How does a small helical protein grip a surface that mixes oily and aromatic side chains with polar groups and charges of both signs? Covering nonpolar surface is favorable, but each polar group taken out of water needs a new partner. This is the problem posed by a largely helical site on a HEAT repeat domain-containing protein from a Cloacimonadota bacterium.

The target sequence is: MKKDIKEEFIHLSLRYIDGIKNGPLSRSNAACKKLRQICKVKCESDDKGHKFFSELIAHDEPAVRLWAATFLYLSDPIAATAEFQALEKLRVSHVSAFAFGSLLDIKNGNYKIIFD

The starting minibinder, 69 residues long, is: MSEEKILEIFREFIKYLIKKGLTFSEIQNDVKSFIQYLLRKFNKDIDKDSIDELFEKSLDIFAEVKENQ

The two are predicted to dock like this:
């Protein structure tokens, strides 16, 4: 099957945040699971997803950038941290809180990427 | 992850918000958003009952942090 996996990542990120904002929360939970499956495959690639996630952190939508930064951390923690800092400053409800939590984990040496 | 680790992360977030000069009414949405982050961090589904339970605990934590200011 031929799919644009970047477009699927974008769609799922938007579906995720839509479920948070407008309900049902089950939509966000399902999108999260599918995002982690895509991202696991990309993180297992030769560049650990660096090209894939680096392109996605330039996206206009904060939810897309949040998901991209989360997994970019494996290959480029400096760029991922900078994006979390930018997202925190936006004060976008869920996205900014998630960015704050990620930055706290990084500061404390507890940052972990969840693939399952 | 133990409940104590969850509550400690929560306390750090509330300290951060109080340091920024926010009132409790101003931080309620931020607290609820942070609960969603915590549920994701511990690989749990986000649902209303879990949000409500942790939000009630946040009230006790907020009072504790304010008294220690």
């Amino acid at each position: 099957m031929k799919k644009d996996i970047k477009e699927e990542f974008i769609h799922l990120s938007l579906r995720y945040i839509d479920g948070i904002k407008n309900g049902p929360l089950s939509r966000s939970n399902a999108a999260c699971k599918k995002l982690r499956q895509i991202c696991k495959v990309k993180c297992e690639s030769d560049d650990k997803g660096h090209k894939f996630f680096s392109e996605l952190i330039a996206h206009d939508e904060p939810a897309v950038r949040l998901w991209a930064a989360t997994f970019l951390y494996l290959s480029d923690p400096i760029a991922a941290t900078a994006e979390f800092q930018a997202l925190e400053k936006l004060r976008v409800s869920h996205v900014s809180a998630f960015a704050f939590g990620s930055l706290l984990d990084i500061k404390n040496g507890n940052y972990k990427i969840i693939f399952d | 992850m133990s409940e104590e680790k969850i509550l400690e992360i929560f306390r750090e977030f509330i300290k951060y918000l109080i340091k920024k000069g926010l009132t409790f009414s101003e931080i309620q949405n931020d607290v609820k958003s942070f609960i969603q982050y915590l549920l994701r961090k511990f690989n749990k589904d986000i649902d209303k009952d879990s949000i409500d339970e942790l939000f009630e605990k946040s009230l006790d934590i907020f009072a504790e942090v304010k008294e220690n200011q």

All structures and binding outcomes here are computed rather than measured. Each round mutates the current lead, the best design so far. We begin with a binder that cannot be reliably placed on the target.

What happens with Asp47Phe, in a binder loop? Predicted affinity is lower, and Asp47 stays. An aromatic ring replaces a negative charge, but neither version has a dependable placement, so contacts cannot explain the result.

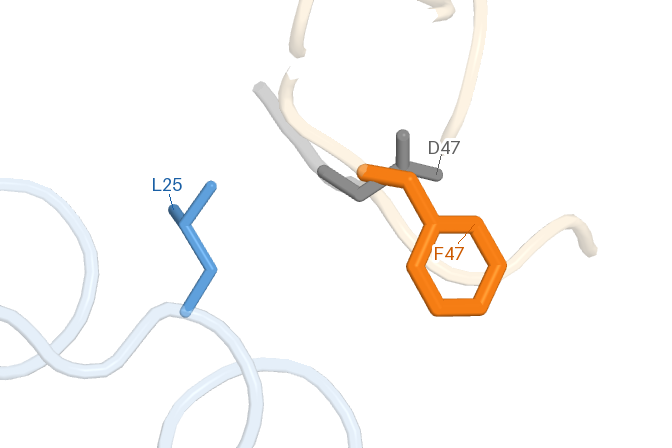
Binder mutation Asp47Phe near target Leu25, with the old side chain gray, the new one orange and the target blue. Dashes in these pictures mark polar contacts in a single prediction; the description keeps to bonds found in a majority of the models.

How about Phe34Tyr, in the binder's second helix? It is predicted to diminish binding and is dropped. The ring gains only a hydroxyl, and with the binding mode still uncertain, we cannot say what that group meets.

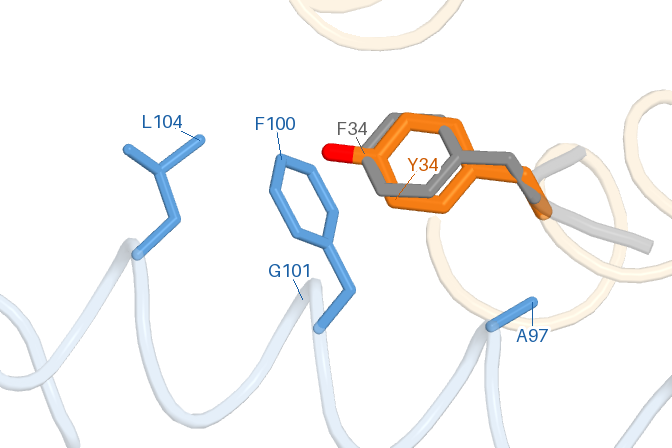
Phe34Tyr with target Ala97, Phe100, Gly101 and Leu104.

Does Lys41Arg, exchanging one positive charge for another in the second helix, matter? It is predicted to boost binding and gives us a new lead. The binder now takes a definite position, with Arg41 lying against target Asp105 in a salt bridge. Arginine's flat, branched tip suits a carboxylate, which may help anchor the helix.

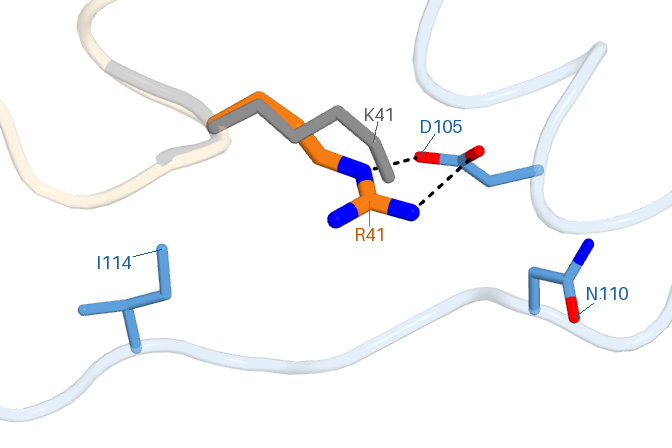
Lys41Arg with target Asp105, Asn110 and Ile114.

What does Phe34Gln do? Predicted affinity is much lower, so Phe34 remains. Its ring rests on target Phe100, whereas the glutamine variant has no reliable placement. A polar amide is probably a poor substitute for that aromatic packing.

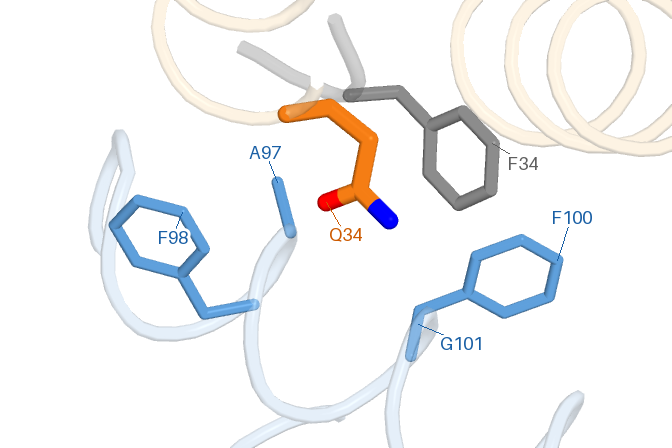
Phe34Gln with target Ala97, Phe98, Phe100 and Gly101.

What comes of Ile9Met + Asn29Glu + Gln36Ile? The set is predicted to be helpful, and all three carry forward. In the first helix, Ile9 only grazes target Leu104, while Met9 lies against both Leu104 and Asp105. In the second, Ile36 trades glutamine's hydrogen bond to target His94 for packing against His94 and Ile20. Binder position 29 has no lasting contact either way.

Binder Ser33 also gains packing and a backbone hydrogen bond with target His94, and Phe34 reaches target Ala97. Better nonpolar fit is a plausible cause, though no single mutation can take the credit.

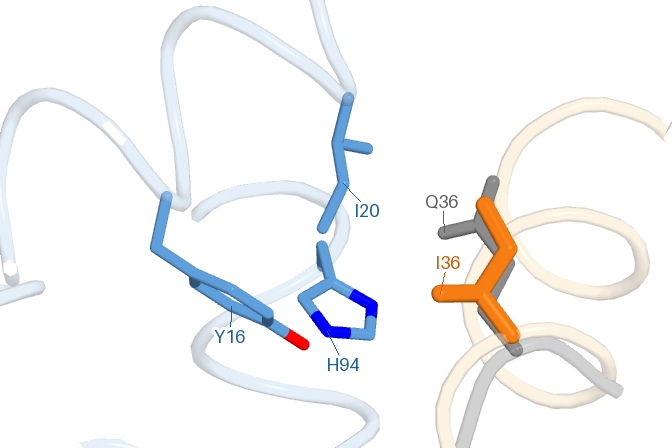
Gln36Ile with target Tyr16, Ile20 and His94.

And Met9Ile + Ile35Leu + Tyr37Lys? This round is predicted to be very harmful, and the current lead stands. In the lead, position 35 has no steady target partner, but Tyr37 covers target Phe98 and Gly101 and hydrogen bonds to Asp105 and the Gly101 backbone. The variant cannot be placed with confidence, perhaps because it loses that ring along with methionine's reach.

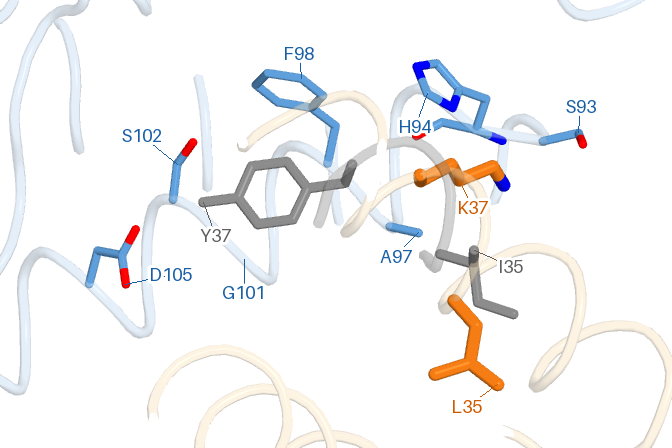
Tyr37Lys + Ile35Leu with target residues including His94, Phe98, Gly101 and Asp105.

Where does Met9Tyr + Tyr37Gln + Ile46Arg take us? Predicted affinity is far lower, and the set is discarded. Again no clear binding mode emerges. Besides Met9 and Tyr37, it replaces loop residue Ile46, which touches target Leu25 and bonds through its backbone to target Asn29. With three contacting residues changed together, the blame cannot be divided.

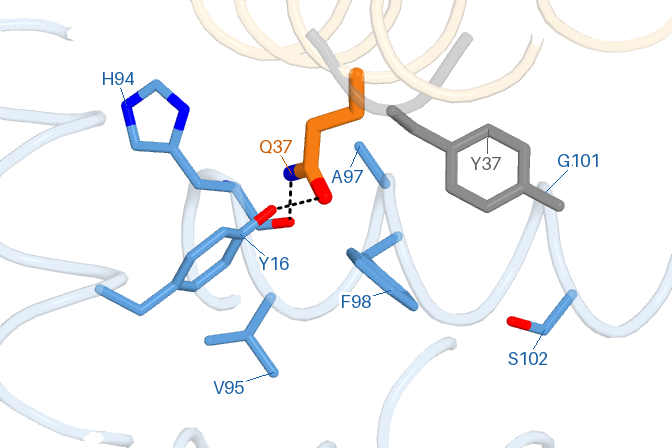
Tyr37Gln with target residues including Ala97, Phe98, Gly101 and Ser102.

What about Glu67Ala, in the third helix? It is predicted to be harmless but no real gain, so the lead keeps Glu67. Neither side chain holds a contact with the target. Binder Arg40 stops touching target Phe98, apparently at little cost.

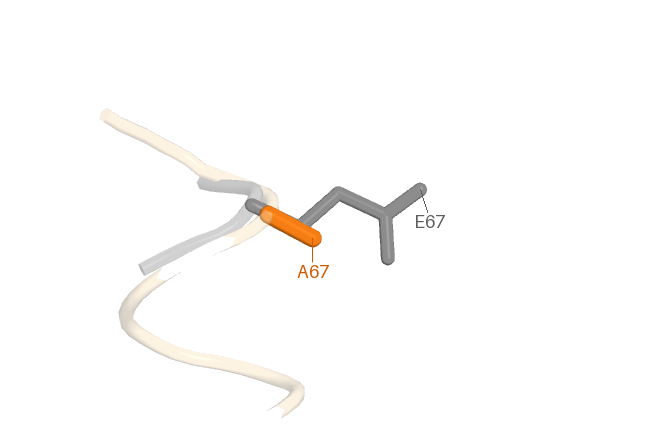
Glu67Ala, with no target residue near enough to draw.

How does Arg40Gln + Ile46Ala fare? Predicted affinity is higher, and both mutations join the lead. Arg40, in the second helix, lies against target Cys32 and Phe98 but brings its positive charge close to target Arg36. Neutral Gln40 keeps the Cys32 contact and its own backbone bond to Arg36, rests against target Tyr16, and hydrogen bonds to the target's Tyr16, Ser28 and Asn29. Ala46 gives up target Leu25 but retains the backbone bond to Asn29.

Relieved repulsion and new polar partners plausibly outweigh the hydrogen bonds lost elsewhere, from binder Ser33, Tyr37 and Asn43 to target Ser93, Asp105 and Arg36, respectively. Neither mutation is tested alone, however.

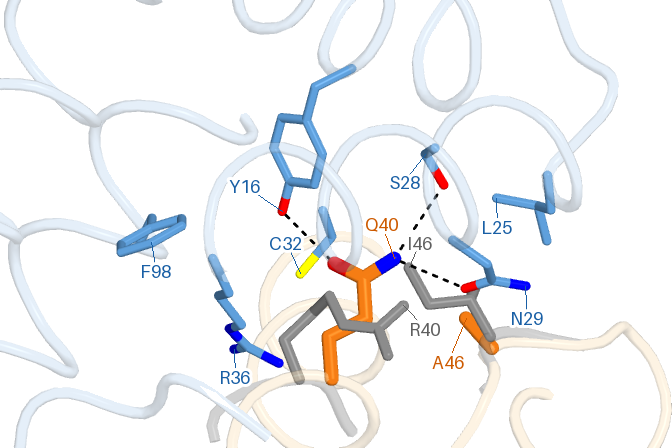
Arg40Gln + Ile46Ala with target residues including Tyr16, Leu25, Ser28, Asn29 and Arg36.

What follows from Met1Leu + Phe13Met + Tyr37Phe? The combination is predicted to diminish binding sharply and is not kept. Position 1 stays out of contact, Met13 meets target Ala97 and Phe100 as Phe13 does, and Phe37 still covers target Phe98 and Gly101. Without its hydroxyl, though, it loses the bond Tyr37 now makes to the backbone of target Ser102.

Binder Phe34 also parts from target Ala97 and Phe100. Either loss could matter, and new contacts from binder Tyr16, Ser33 and Asn43 to target Glu88, Phe98 and Asp116 do not compensate.

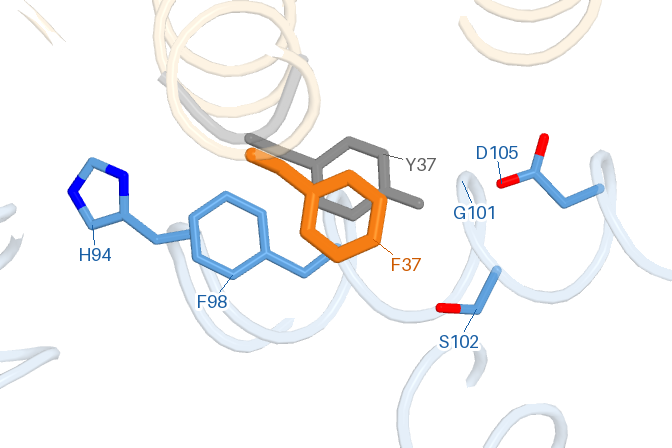
Tyr37Phe with target His94, Phe98, Gly101, Ser102 and Asp105.

What would you expect of Lys5Ile + Phe13Met + Phe34Tyr? Predicted affinity is much lower, leaving the lead unchanged. The binder shifts: position 5 brushes target Lys112 instead of Asn110, and positions 13 and 34 both leave target Ala97 and Phe100. Met13 moves to target Leu104, while Tyr34 keeps target Gly101 and bonds to Asp105.

Binder residues 41 to 43 gain contacts, but Met9, Ser33 and Ile36 lose their packing against target Leu104, His94 and Ile20. The shift seems to sacrifice the nonpolar center of the interface.

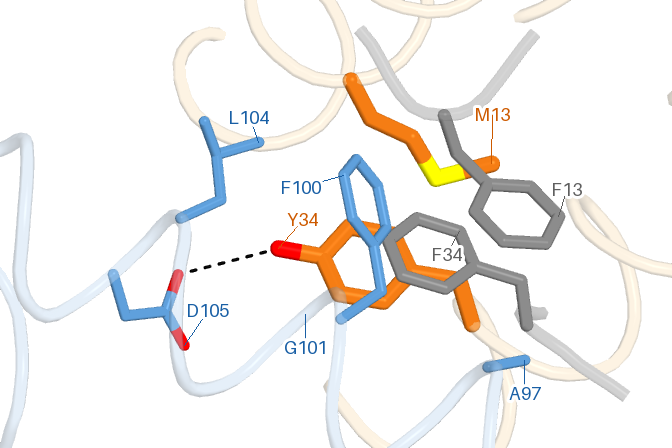
Phe34Tyr + Phe13Met with target Ala97, Phe100, Gly101, Leu104 and Asp105.

What does Phe13His do alone? This first-helix mutation is predicted to be strongly harmful and is set aside. The smaller, more polar ring keeps target Phe100 but loses Ala97, and binder Phe34 loses both. Binder Tyr16 and Tyr37 gain hydrogen bonds to target Glu88 and Asp105, and Asn43 touches target Asp116. The cost may lie in the disturbed packing of Phe34 as much as in histidine itself.

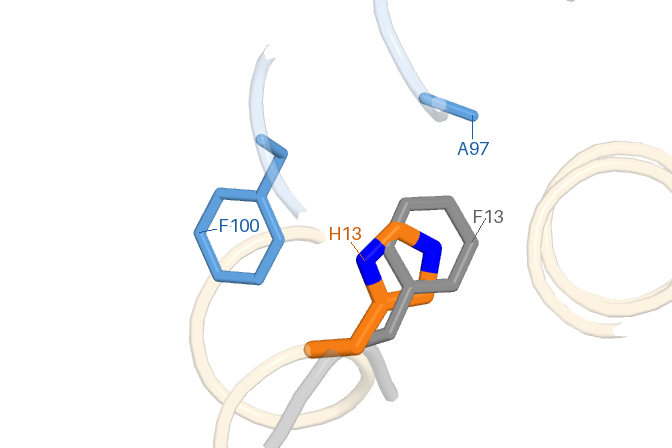
Phe13His with target Ala97 and Phe100.

Does trimming one carbon with Ile18Val change anything? It is predicted to boost binding, and Val18 enters the lead. This first-helix position has no persistent target contact before or after, so the contacts leave the gain unexplained.

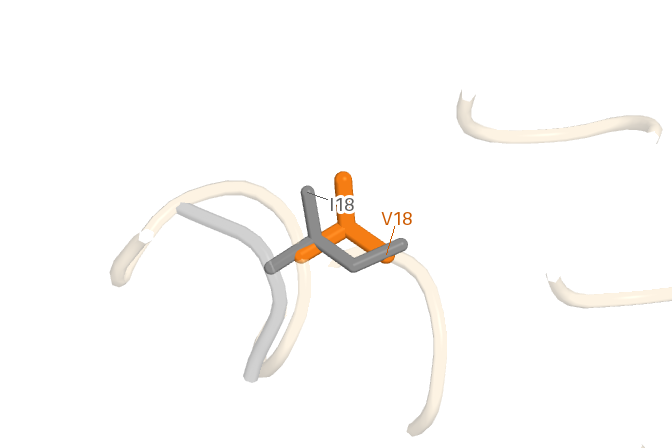
Ile18Val, with no target residue close enough to show.

How does the binder respond to Tyr16Ala + Gln40Leu? Predicted affinity is lower, and the pair is dropped. Binder Ala16 still touches target Phe100, as the tyrosine does. Leu40 keeps the packing against target Tyr16 and the backbone bond to Arg36, but its side chain cannot hydrogen bond to target Tyr16, Ser28 or Asn29. That is the likely cost, even though binder Tyr37 regains its bond to target Asp105.

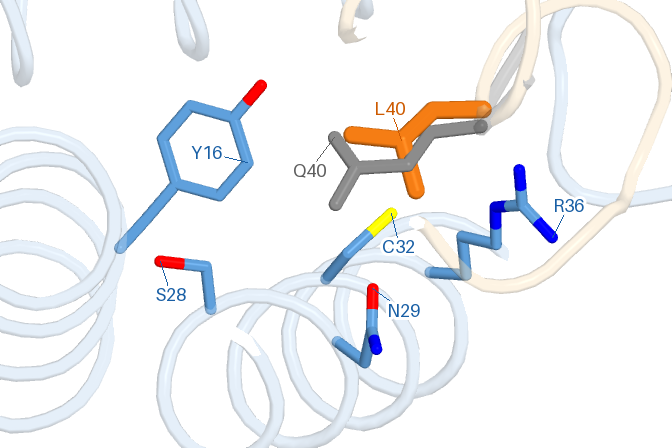
Gln40Leu with target Tyr16, Ser28, Asn29, Cys32 and Arg36.

What of Phe13His + Tyr16Ala + Lys20Arg, all in the first helix? Together they are predicted to be helpful and become part of the current lead. His13 again keeps target Phe100 without Ala97, and Ala16 also touches Phe100. Arg20 remains near the like charge of target Arg91 but now lies against it, as flat arginine groups can.

This time binder Phe34 holds on to target Ala97 and Phe100. Perhaps shrinking position 16 lets histidine fit without disturbing it, though the round cannot separate the mutations. A substitution's effect can depend on its neighbors.

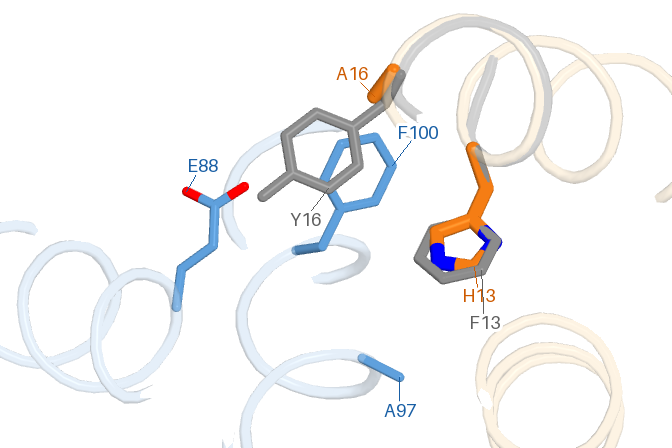
Phe13His + Tyr16Ala with target Glu88, Ala97 and Phe100.

What happens with Ile36Glu? Predicted affinity is far lower, so Ile36 stays. Isoleucine nestles against target Ile20 and His94, while the glutamate variant has no trustworthy placement. Burying a charge against Ile20 is probably too costly.

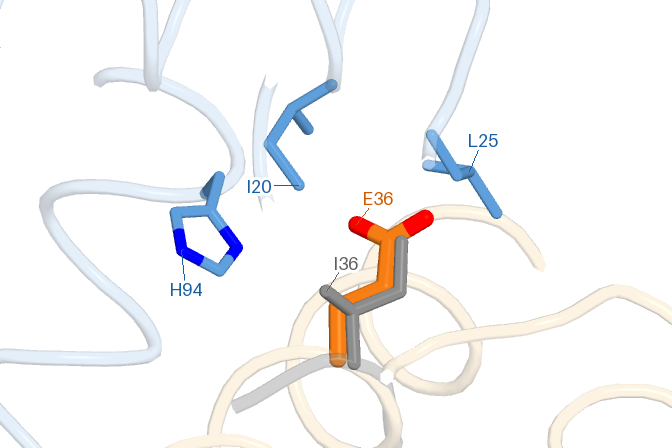
Ile36Glu with target Ile20, Leu25 and His94.

The best design overall carries Ile9Met + Phe13His + Tyr16Ala + Ile18Val + Lys20Arg + Asn29Glu + Gln36Ile + Arg40Gln + Lys41Arg + Ile46Ala. Its interface is confidently modelled, and its predicted affinity is far higher than at the start.

Its sequence is: MSEEKILEMFREHIKALVKRGLTFSEIQEDVKSFIIYLLQRFNKDADKDSIDELFEKSLDIFAEVKENQ

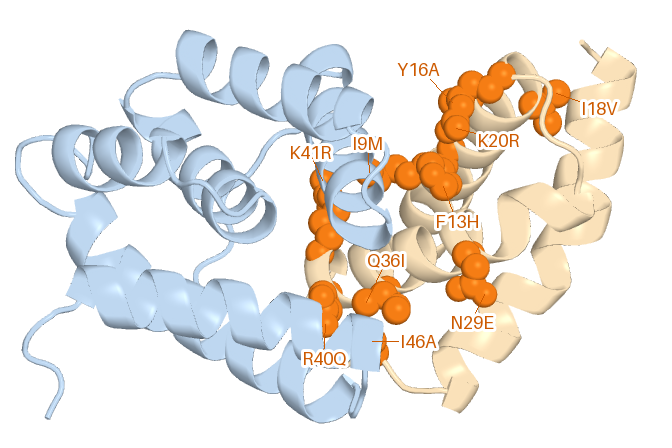
The final complex, with the target pale blue, the binder pale orange and side chains that differ from the start as orange spheres.

So what does this target want? The predictions favor an interface carried by the binder's second helix: aromatic Phe34 on target Ala97, Phe100 and Gly101, Tyr37 on target Phe98 and Gly101, nonpolar Ile36 on target Ile20 and His94, and small Ser33 beside that histidine. Polar partners flank these, with neutral Gln40 bonding to target Tyr16, Ser28 and Asn29, and Arg41 pairing with target Asp105.

The first helix adds flexible Met9 against target Leu104, and His13, Ala16 and Arg20 as a set along target Phe100 and Arg91. In the binder's loop, Asp45 forms a salt bridge with target Lys33, and the Ala46 backbone bonds to target Asn29.

The predictions disfavor glutamine or tyrosine at binder position 34, a negative charge at 36, and His13 introduced alone. With less certainty, since other mutations accompany them, they also disfavor leucine at 40 and replacing Tyr37. Extra hydrogen bonds are not predicted to repay pulling Phe34 away from the target's nonpolar patch.